Client: What surface does this nanobody cover?

Consultant: A patch on an Actinomycetes deazaflavin-dependent nitroreductase family protein, where a helix end offers backbone hydrogen bonds beside strands and loops bearing charged side chains. Every structure and outcome here reflects a prediction model's view of the interface, not an experiment.

Client: The target is: MVTGKHIRTRNTVRTFNKRVLNPVMLRLAGRKHWYAAVLRHTGRHSGNPYATPVVAERTENGFIIPLPYGTKVDWLQNMLAAGHATIETKGESHEVVDPTIIDADTALPRISRKRGRALRLFGIRRYVQVRDRVTQP

The starting nanobody is: QGQLVESGGGLVQPGGSLRLSCADAGSISSADYMAWYRQAPGKERELVARINSLGYTYYADFVKGRFTISRDNAKSTLYLQMNSLKPEDTAMYYCARVGYYRGRYNYYWGQGTRVTVSA

What holds them together?

Consultant: Binder Tyr33 and Arg50 hydrogen-bond to that helix's backbone, Asn52 bonds to target Asp98, and Asp32 forms a salt bridge with target Arg133. Numbering is sequential along each chain, and residues are the binder's unless I say target.

Client: What comes of swapping tyrosine 33 to leucine and asparagine 52 to arginine?

Consultant: The modelled interaction gets much weaker, with no reliable placement. Leucine cannot reproduce tyrosine's hydrogen bond to target Ala82, and arginine may be too long beside target Asp98.

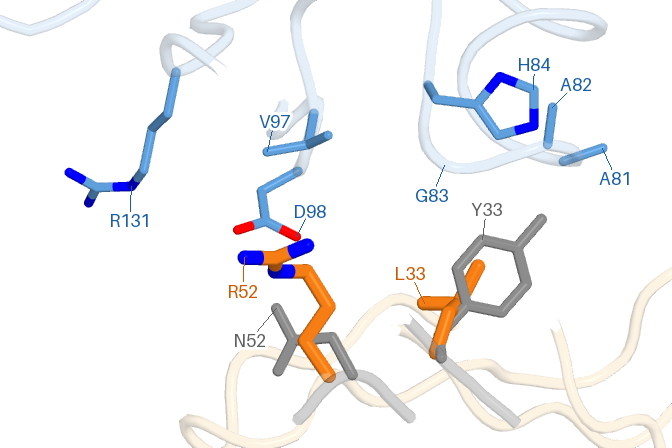
Tyrosine 33 to leucine and asparagine 52 to arginine near target Ala82 and Asp98, with old side chains gray, new ones orange and target residues blue. These views use one predicted model apiece and draw its polar contacts as dashes; the discussion ignores those that don't recur across predictions.

Client: And leucine 54 to tryptophan, tyrosine 56 to valine and tyrosine 100 to leucine?

Consultant: The predicted effect is positive, making this the template, the design that subsequent swaps build on. Leu100 keeps contact with target Arg133 but not Glu95. The binder shifts, and Tyr33 trades its backbone bond at target Ala82 for bonds at target Gly83 and Asp98. That reseating may help, though no swap earns individual credit.

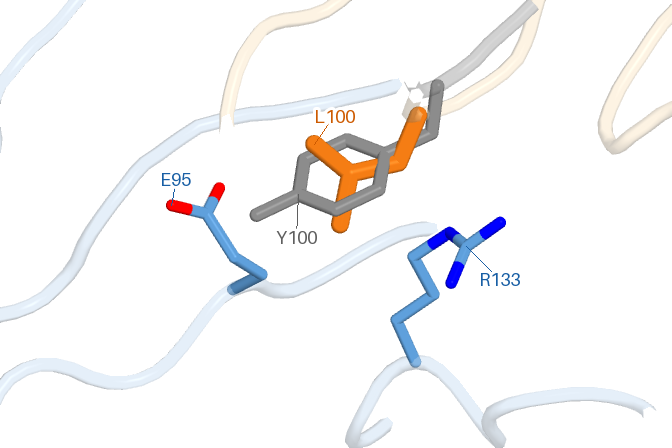
Tyrosine 100 to leucine near target Glu95 and Arg133.

Client: What about serine 53 to arginine with leucine 100 to tyrosine?

Consultant: The pair is predicted to destabilize the complex. Arg53 only grazes target Gln136. Tyr100 regains target Glu95, but Tyr33 slips back to its earlier backbone partner, suggesting that the larger ring at 100 seats the binder less well.

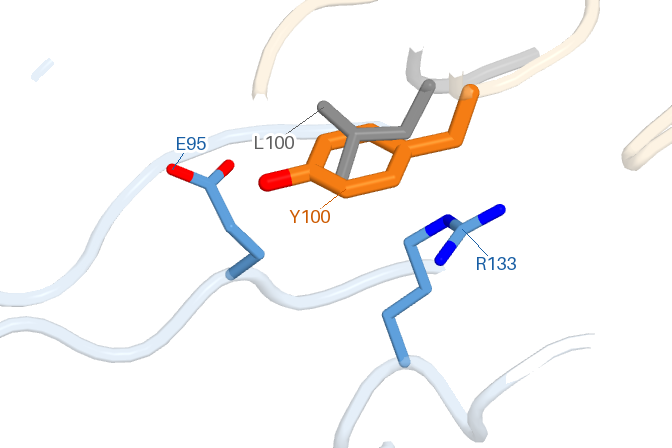
Leucine 100 to tyrosine near target Glu95 and Arg133.

Client: Leucine 100 to tyrosine with tyrosine 107 to isoleucine?

Consultant: That is predicted to be very damaging, leaving the binding geometry uncertain. Isoleucine cannot supply Tyr107's hydrogen bond to target His84, possibly compounding a cost at 100.

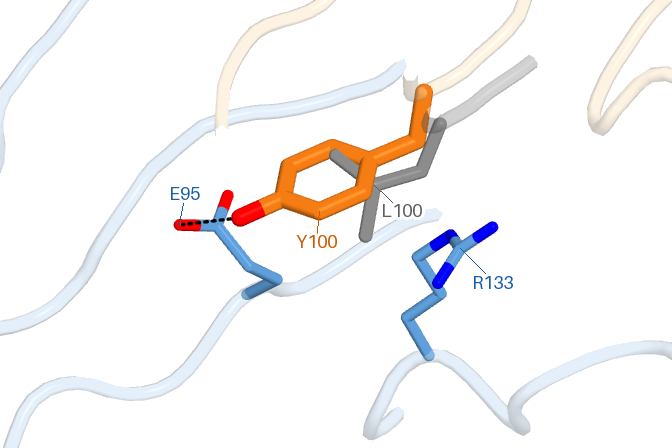
Leucine 100 to tyrosine beside target Glu95 and Arg133.

Client: How about serine 29 to glutamine and tyrosine 105 to leucine?

Consultant: The predicted effect is strongly negative, and no dependable arrangement emerges. Ser29 is peripheral, whereas Tyr105 rests against target His84 and hydrogen-bonds to target Arg133, so losing it is the likelier cause.

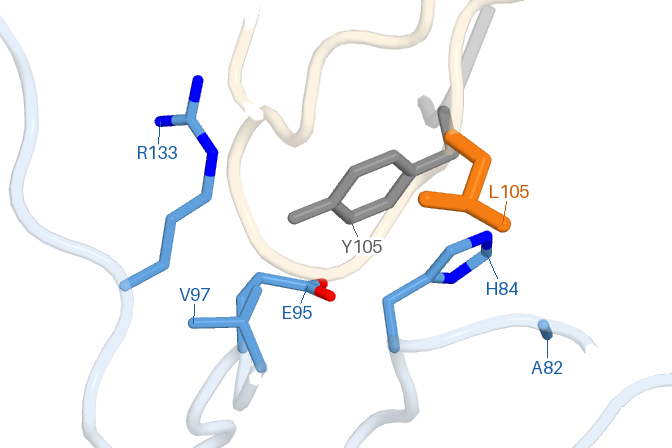
Tyrosine 105 to leucine, overlaid on the template pose near target His84 and Arg133.

Client: Tryptophan 54 to tyrosine, tyrosine 105 to glutamine and tyrosine 107 to valine?

Consultant: The modelled interaction becomes far weaker, without a trustworthy pose. Both CDR3 rings that meet target His84 disappear, which plausibly leaves that loop unsupported.

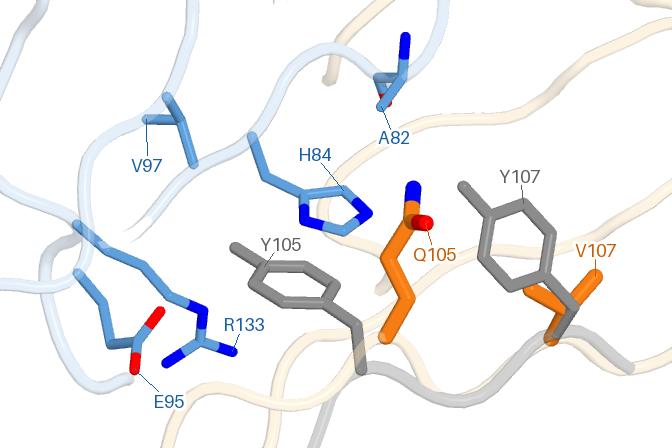
Tyrosine 105 to glutamine and tyrosine 107 to valine, overlaid on the template pose near target His84.

Client: What of tyrosine 33 to histidine, arginine 50 to methionine and tyrosine 105 to valine?

Consultant: These are predicted to destabilize the complex severely. The new contacts are unclear, but histidine has less reach than Tyr33, methionine cannot replace Arg50's bond to target Leu80, and valine offers target His84 no ring. Any could contribute.

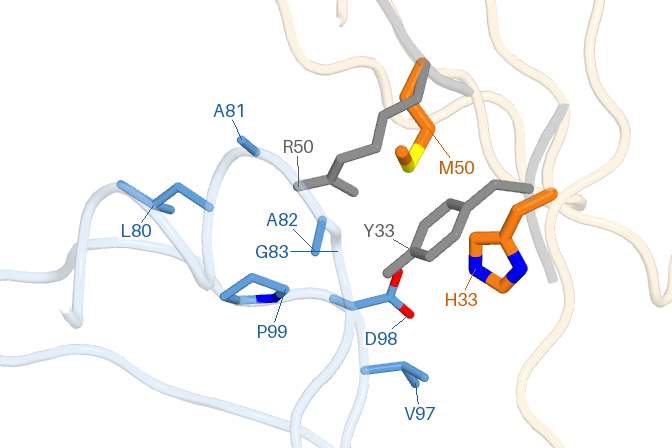
Tyrosine 33 to histidine and arginine 50 to methionine, overlaid on the template pose near target Leu80 and Gly83.

Client: Aspartate 32 to tyrosine, asparagine 52 to tyrosine and valine 98 to asparagine?

Consultant: This trial is predicted to be highly damaging, with no settled placement. It removes the salt bridge to target Arg133, and a ring at 52 may crowd target Asp98.

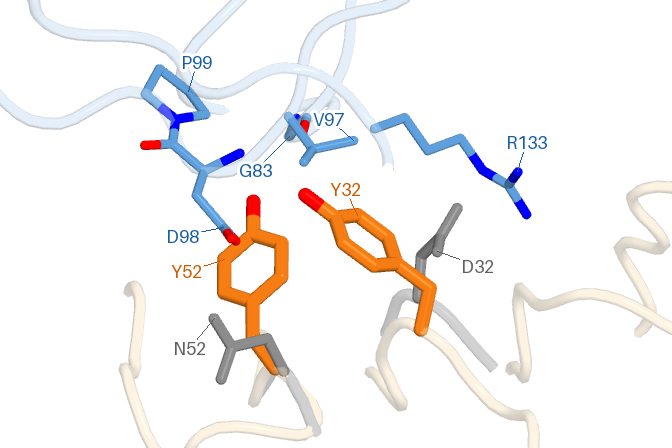
Aspartate 32 and asparagine 52 to tyrosine, overlaid on the template pose near target Arg133 and Asp98.

Client: And serine 53 to arginine with tyrosine 105 to tryptophan?

Consultant: The modelled interaction gets stronger, and this becomes the template. In a shifted pose, Trp105 lies against target His84, Val97 and Arg133 and hydrogen-bonds to target His84 and Glu95. Its broader ring probably explains the gain, since Arg53 hardly reaches the target, though the swaps are not separated.

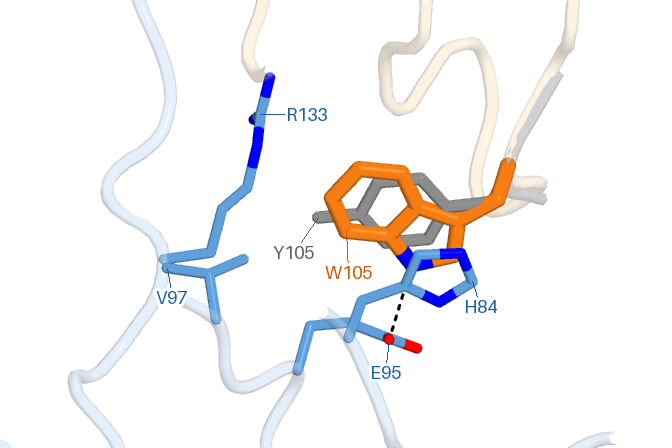
Tyrosine 105 to tryptophan near target His84, Glu95, Val97 and Arg133.

Client: Isoleucine 28 to leucine and asparagine 52 to serine?

Consultant: Together they are predicted to be advantageous, and both join the template. Position 28 makes no lasting contact either way. The smaller Ser52 keeps the bond to target Asp98, and Val56 now touches that residue, perhaps indicating a closer fit. Other contacts go, including Trp105's bond to target Glu95, so the explanation is incomplete.

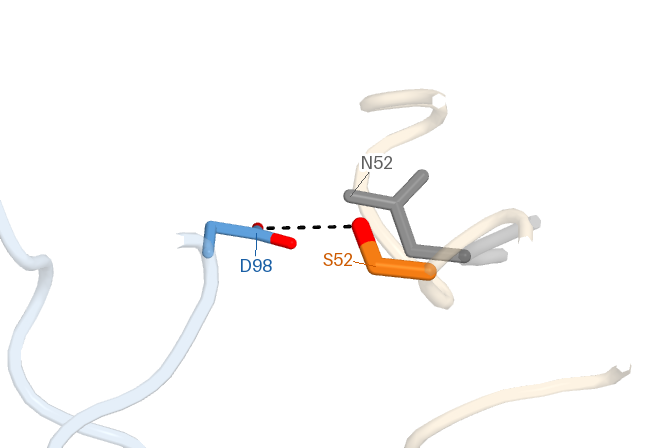
Asparagine 52 to serine beside target Asp98.

Client: What happens with arginine 50 to tyrosine and tryptophan 54 to proline?

Consultant: The predicted effect is sharply negative. Tyr50 still bonds to the backbone, at target Leu80 and Gly83 rather than Leu80 and Ala81. Trp54, however, now covers target Val97 and Arg131 in the template; proline gives that up and may distort CDR2.

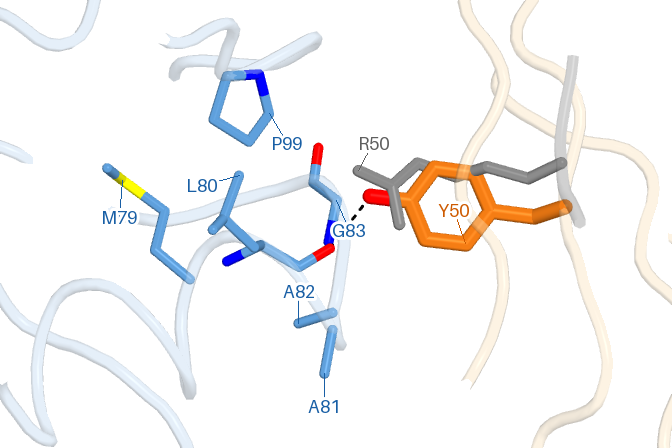
Arginine 50 to tyrosine near target Leu80, Ala81 and Gly83.

Client: Tryptophan 54 to tyrosine with valine 56 to tyrosine?

Consultant: This is predicted to be tolerated, with essentially no change, so the template stays. The pose shifts, Tyr54 leaves target Val97 and Arg131, and Ser52 loses its hydrogen bond. Tyr56 spans target Asp98 and Arg131, which may compensate.

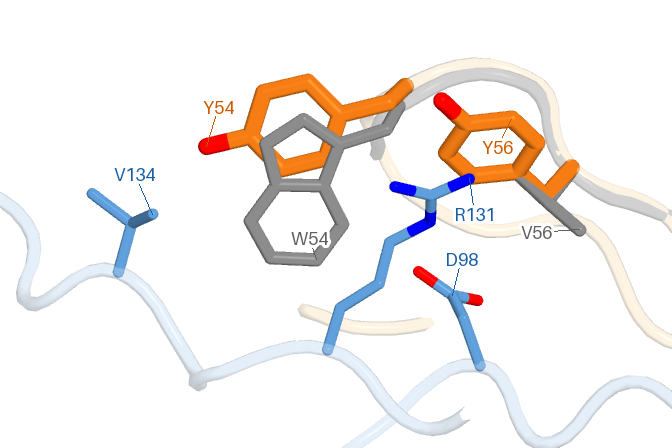
Tryptophan 54 and valine 56 to tyrosine near target Asp98 and Arg131, with the old binder overlaid on the new pose.

Client: Aspartate 32 to serine, tyrosine 33 to aspartate and leucine 100 to isoleucine?

Consultant: The modelled interaction weakens greatly, and the binder has no clear seat. Serine lacks the charge that pairs with target Arg133, while Asp33 is probably too short for tyrosine's bonds and may repel target Asp98.

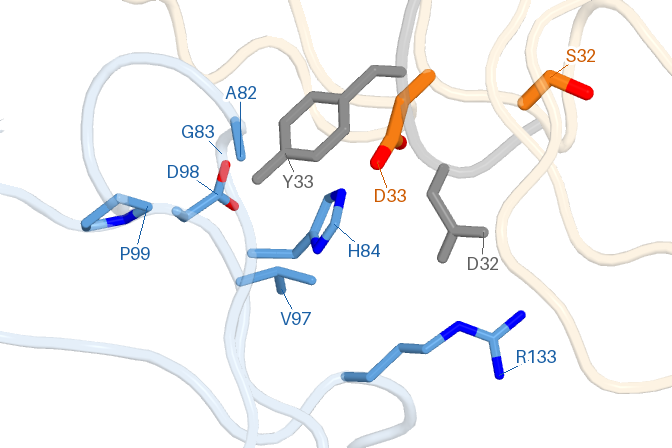
Aspartate 32 to serine and tyrosine 33 to aspartate, overlaid on the template pose near target Asp98 and Arg133.

Client: How about tryptophan 54 to tyrosine and tryptophan 105 to isoleucine?

Consultant: They are predicted to destabilize the complex heavily, leaving its geometry unresolved. Tyr54 is tolerated alongside Tyr56, so suspicion falls mainly on losing Trp105's ring and its bond to target His84, although Tyr56 is absent here.

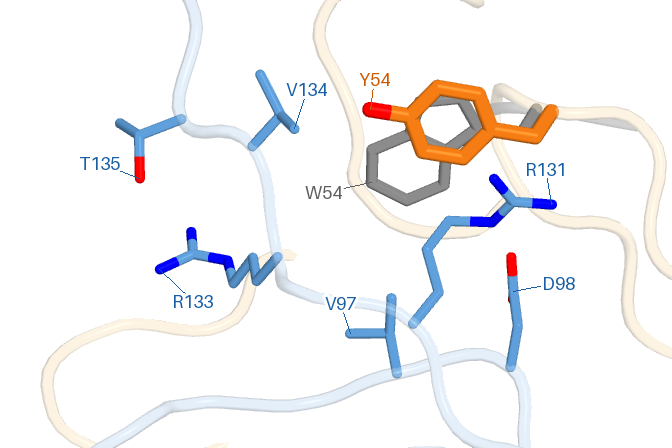
Tryptophan 54 to tyrosine near target Val97 and Arg131.

Client: Leucine 28 to isoleucine, tryptophan 54 to arginine and tryptophan 105 to tyrosine?

Consultant: The combination is predicted to be very damaging. Arg54 gains a salt bridge to target Asp98 and a backbone bond to target Asp132, but approaches the like charge of target Arg131. Tyr105 touches only target His84. Repulsion and reduced packing may outweigh the new bonds.

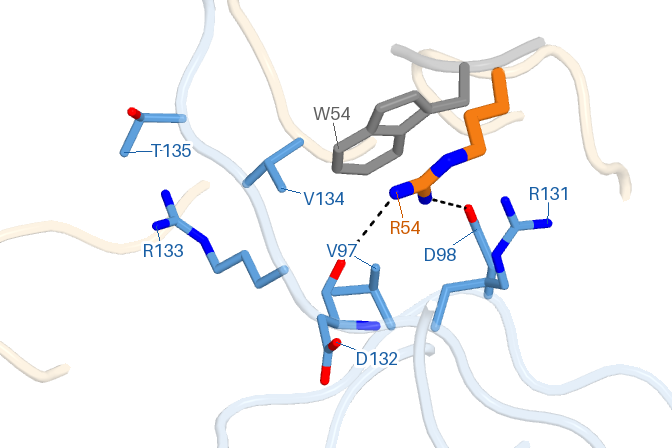
Tryptophan 54 to arginine near target Asp98, Arg131 and Asp132.

Client: And arginine 50 to valine with serine 52 to tyrosine?

Consultant: The predicted effect is large and negative, with no credible placement. Valine cannot make Arg50's bonds to the target helix, and tyrosine probably needs more room than target Asp98 allows.

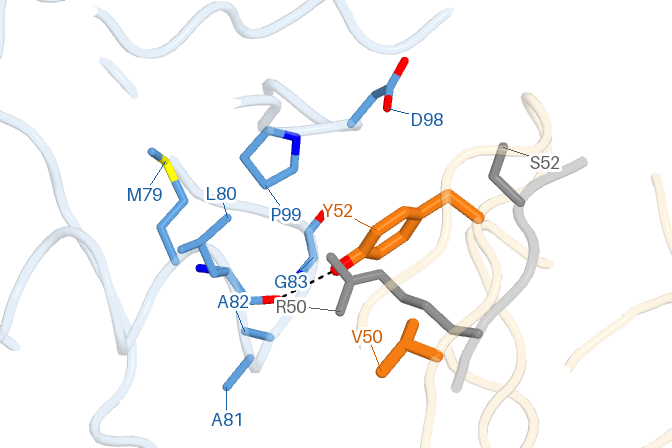
Arginine 50 to valine and serine 52 to tyrosine near target Leu80, Ala81 and Asp98.

Client: Which design comes out best?

Consultant: The template carrying Leu28, Ser52, Arg53, Trp54, Val56, Leu100 and Trp105. Its modelled interaction is far stronger than the starting design's, and its interface is confidently predicted.

Its sequence is: QGQLVESGGGLVQPGGSLRLSCADAGSLSSADYMAWYRQAPGKERELVARISRWGVTYYADFVKGRFTISRDNAKSTLYLQMNSLKPEDTAMYYCARVGLYRGRWNYYWGQGTRVTVSA

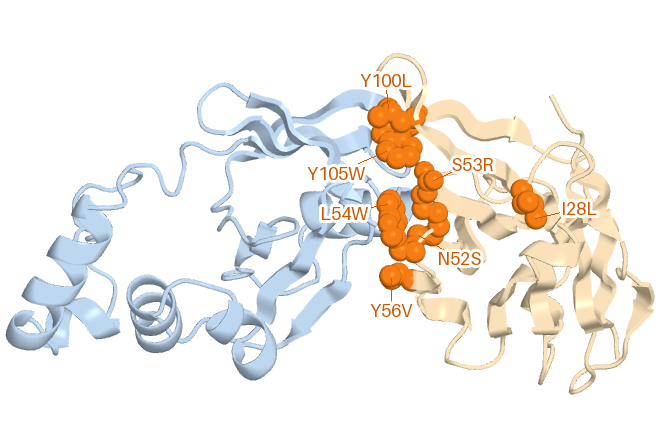
The whole final complex, with the target pale blue, the binder pale orange and side chains changed from the start as orange spheres.

Client: So what does this target want from a binder?

Consultant: The predictions favor polar anchors flanked by broad rings. Asp32 supplies negative charge for target Arg133, Tyr33 and Arg50 reach the target backbone with hydrogen bonds, and a small polar residue at 52 meets target Asp98. Tryptophan suits 105, against target His84, Val97 and Arg133, and 54, against target Val97 and Arg131. Leucine appears preferable to tyrosine at 100.

They disfavor shortening 33, bulk at 52, nonpolar residues at 50, proline or arginine at 54, and losing the charge at 32 or the rings at 105 and 107. Because every trial combines swaps, each preference remains an inference.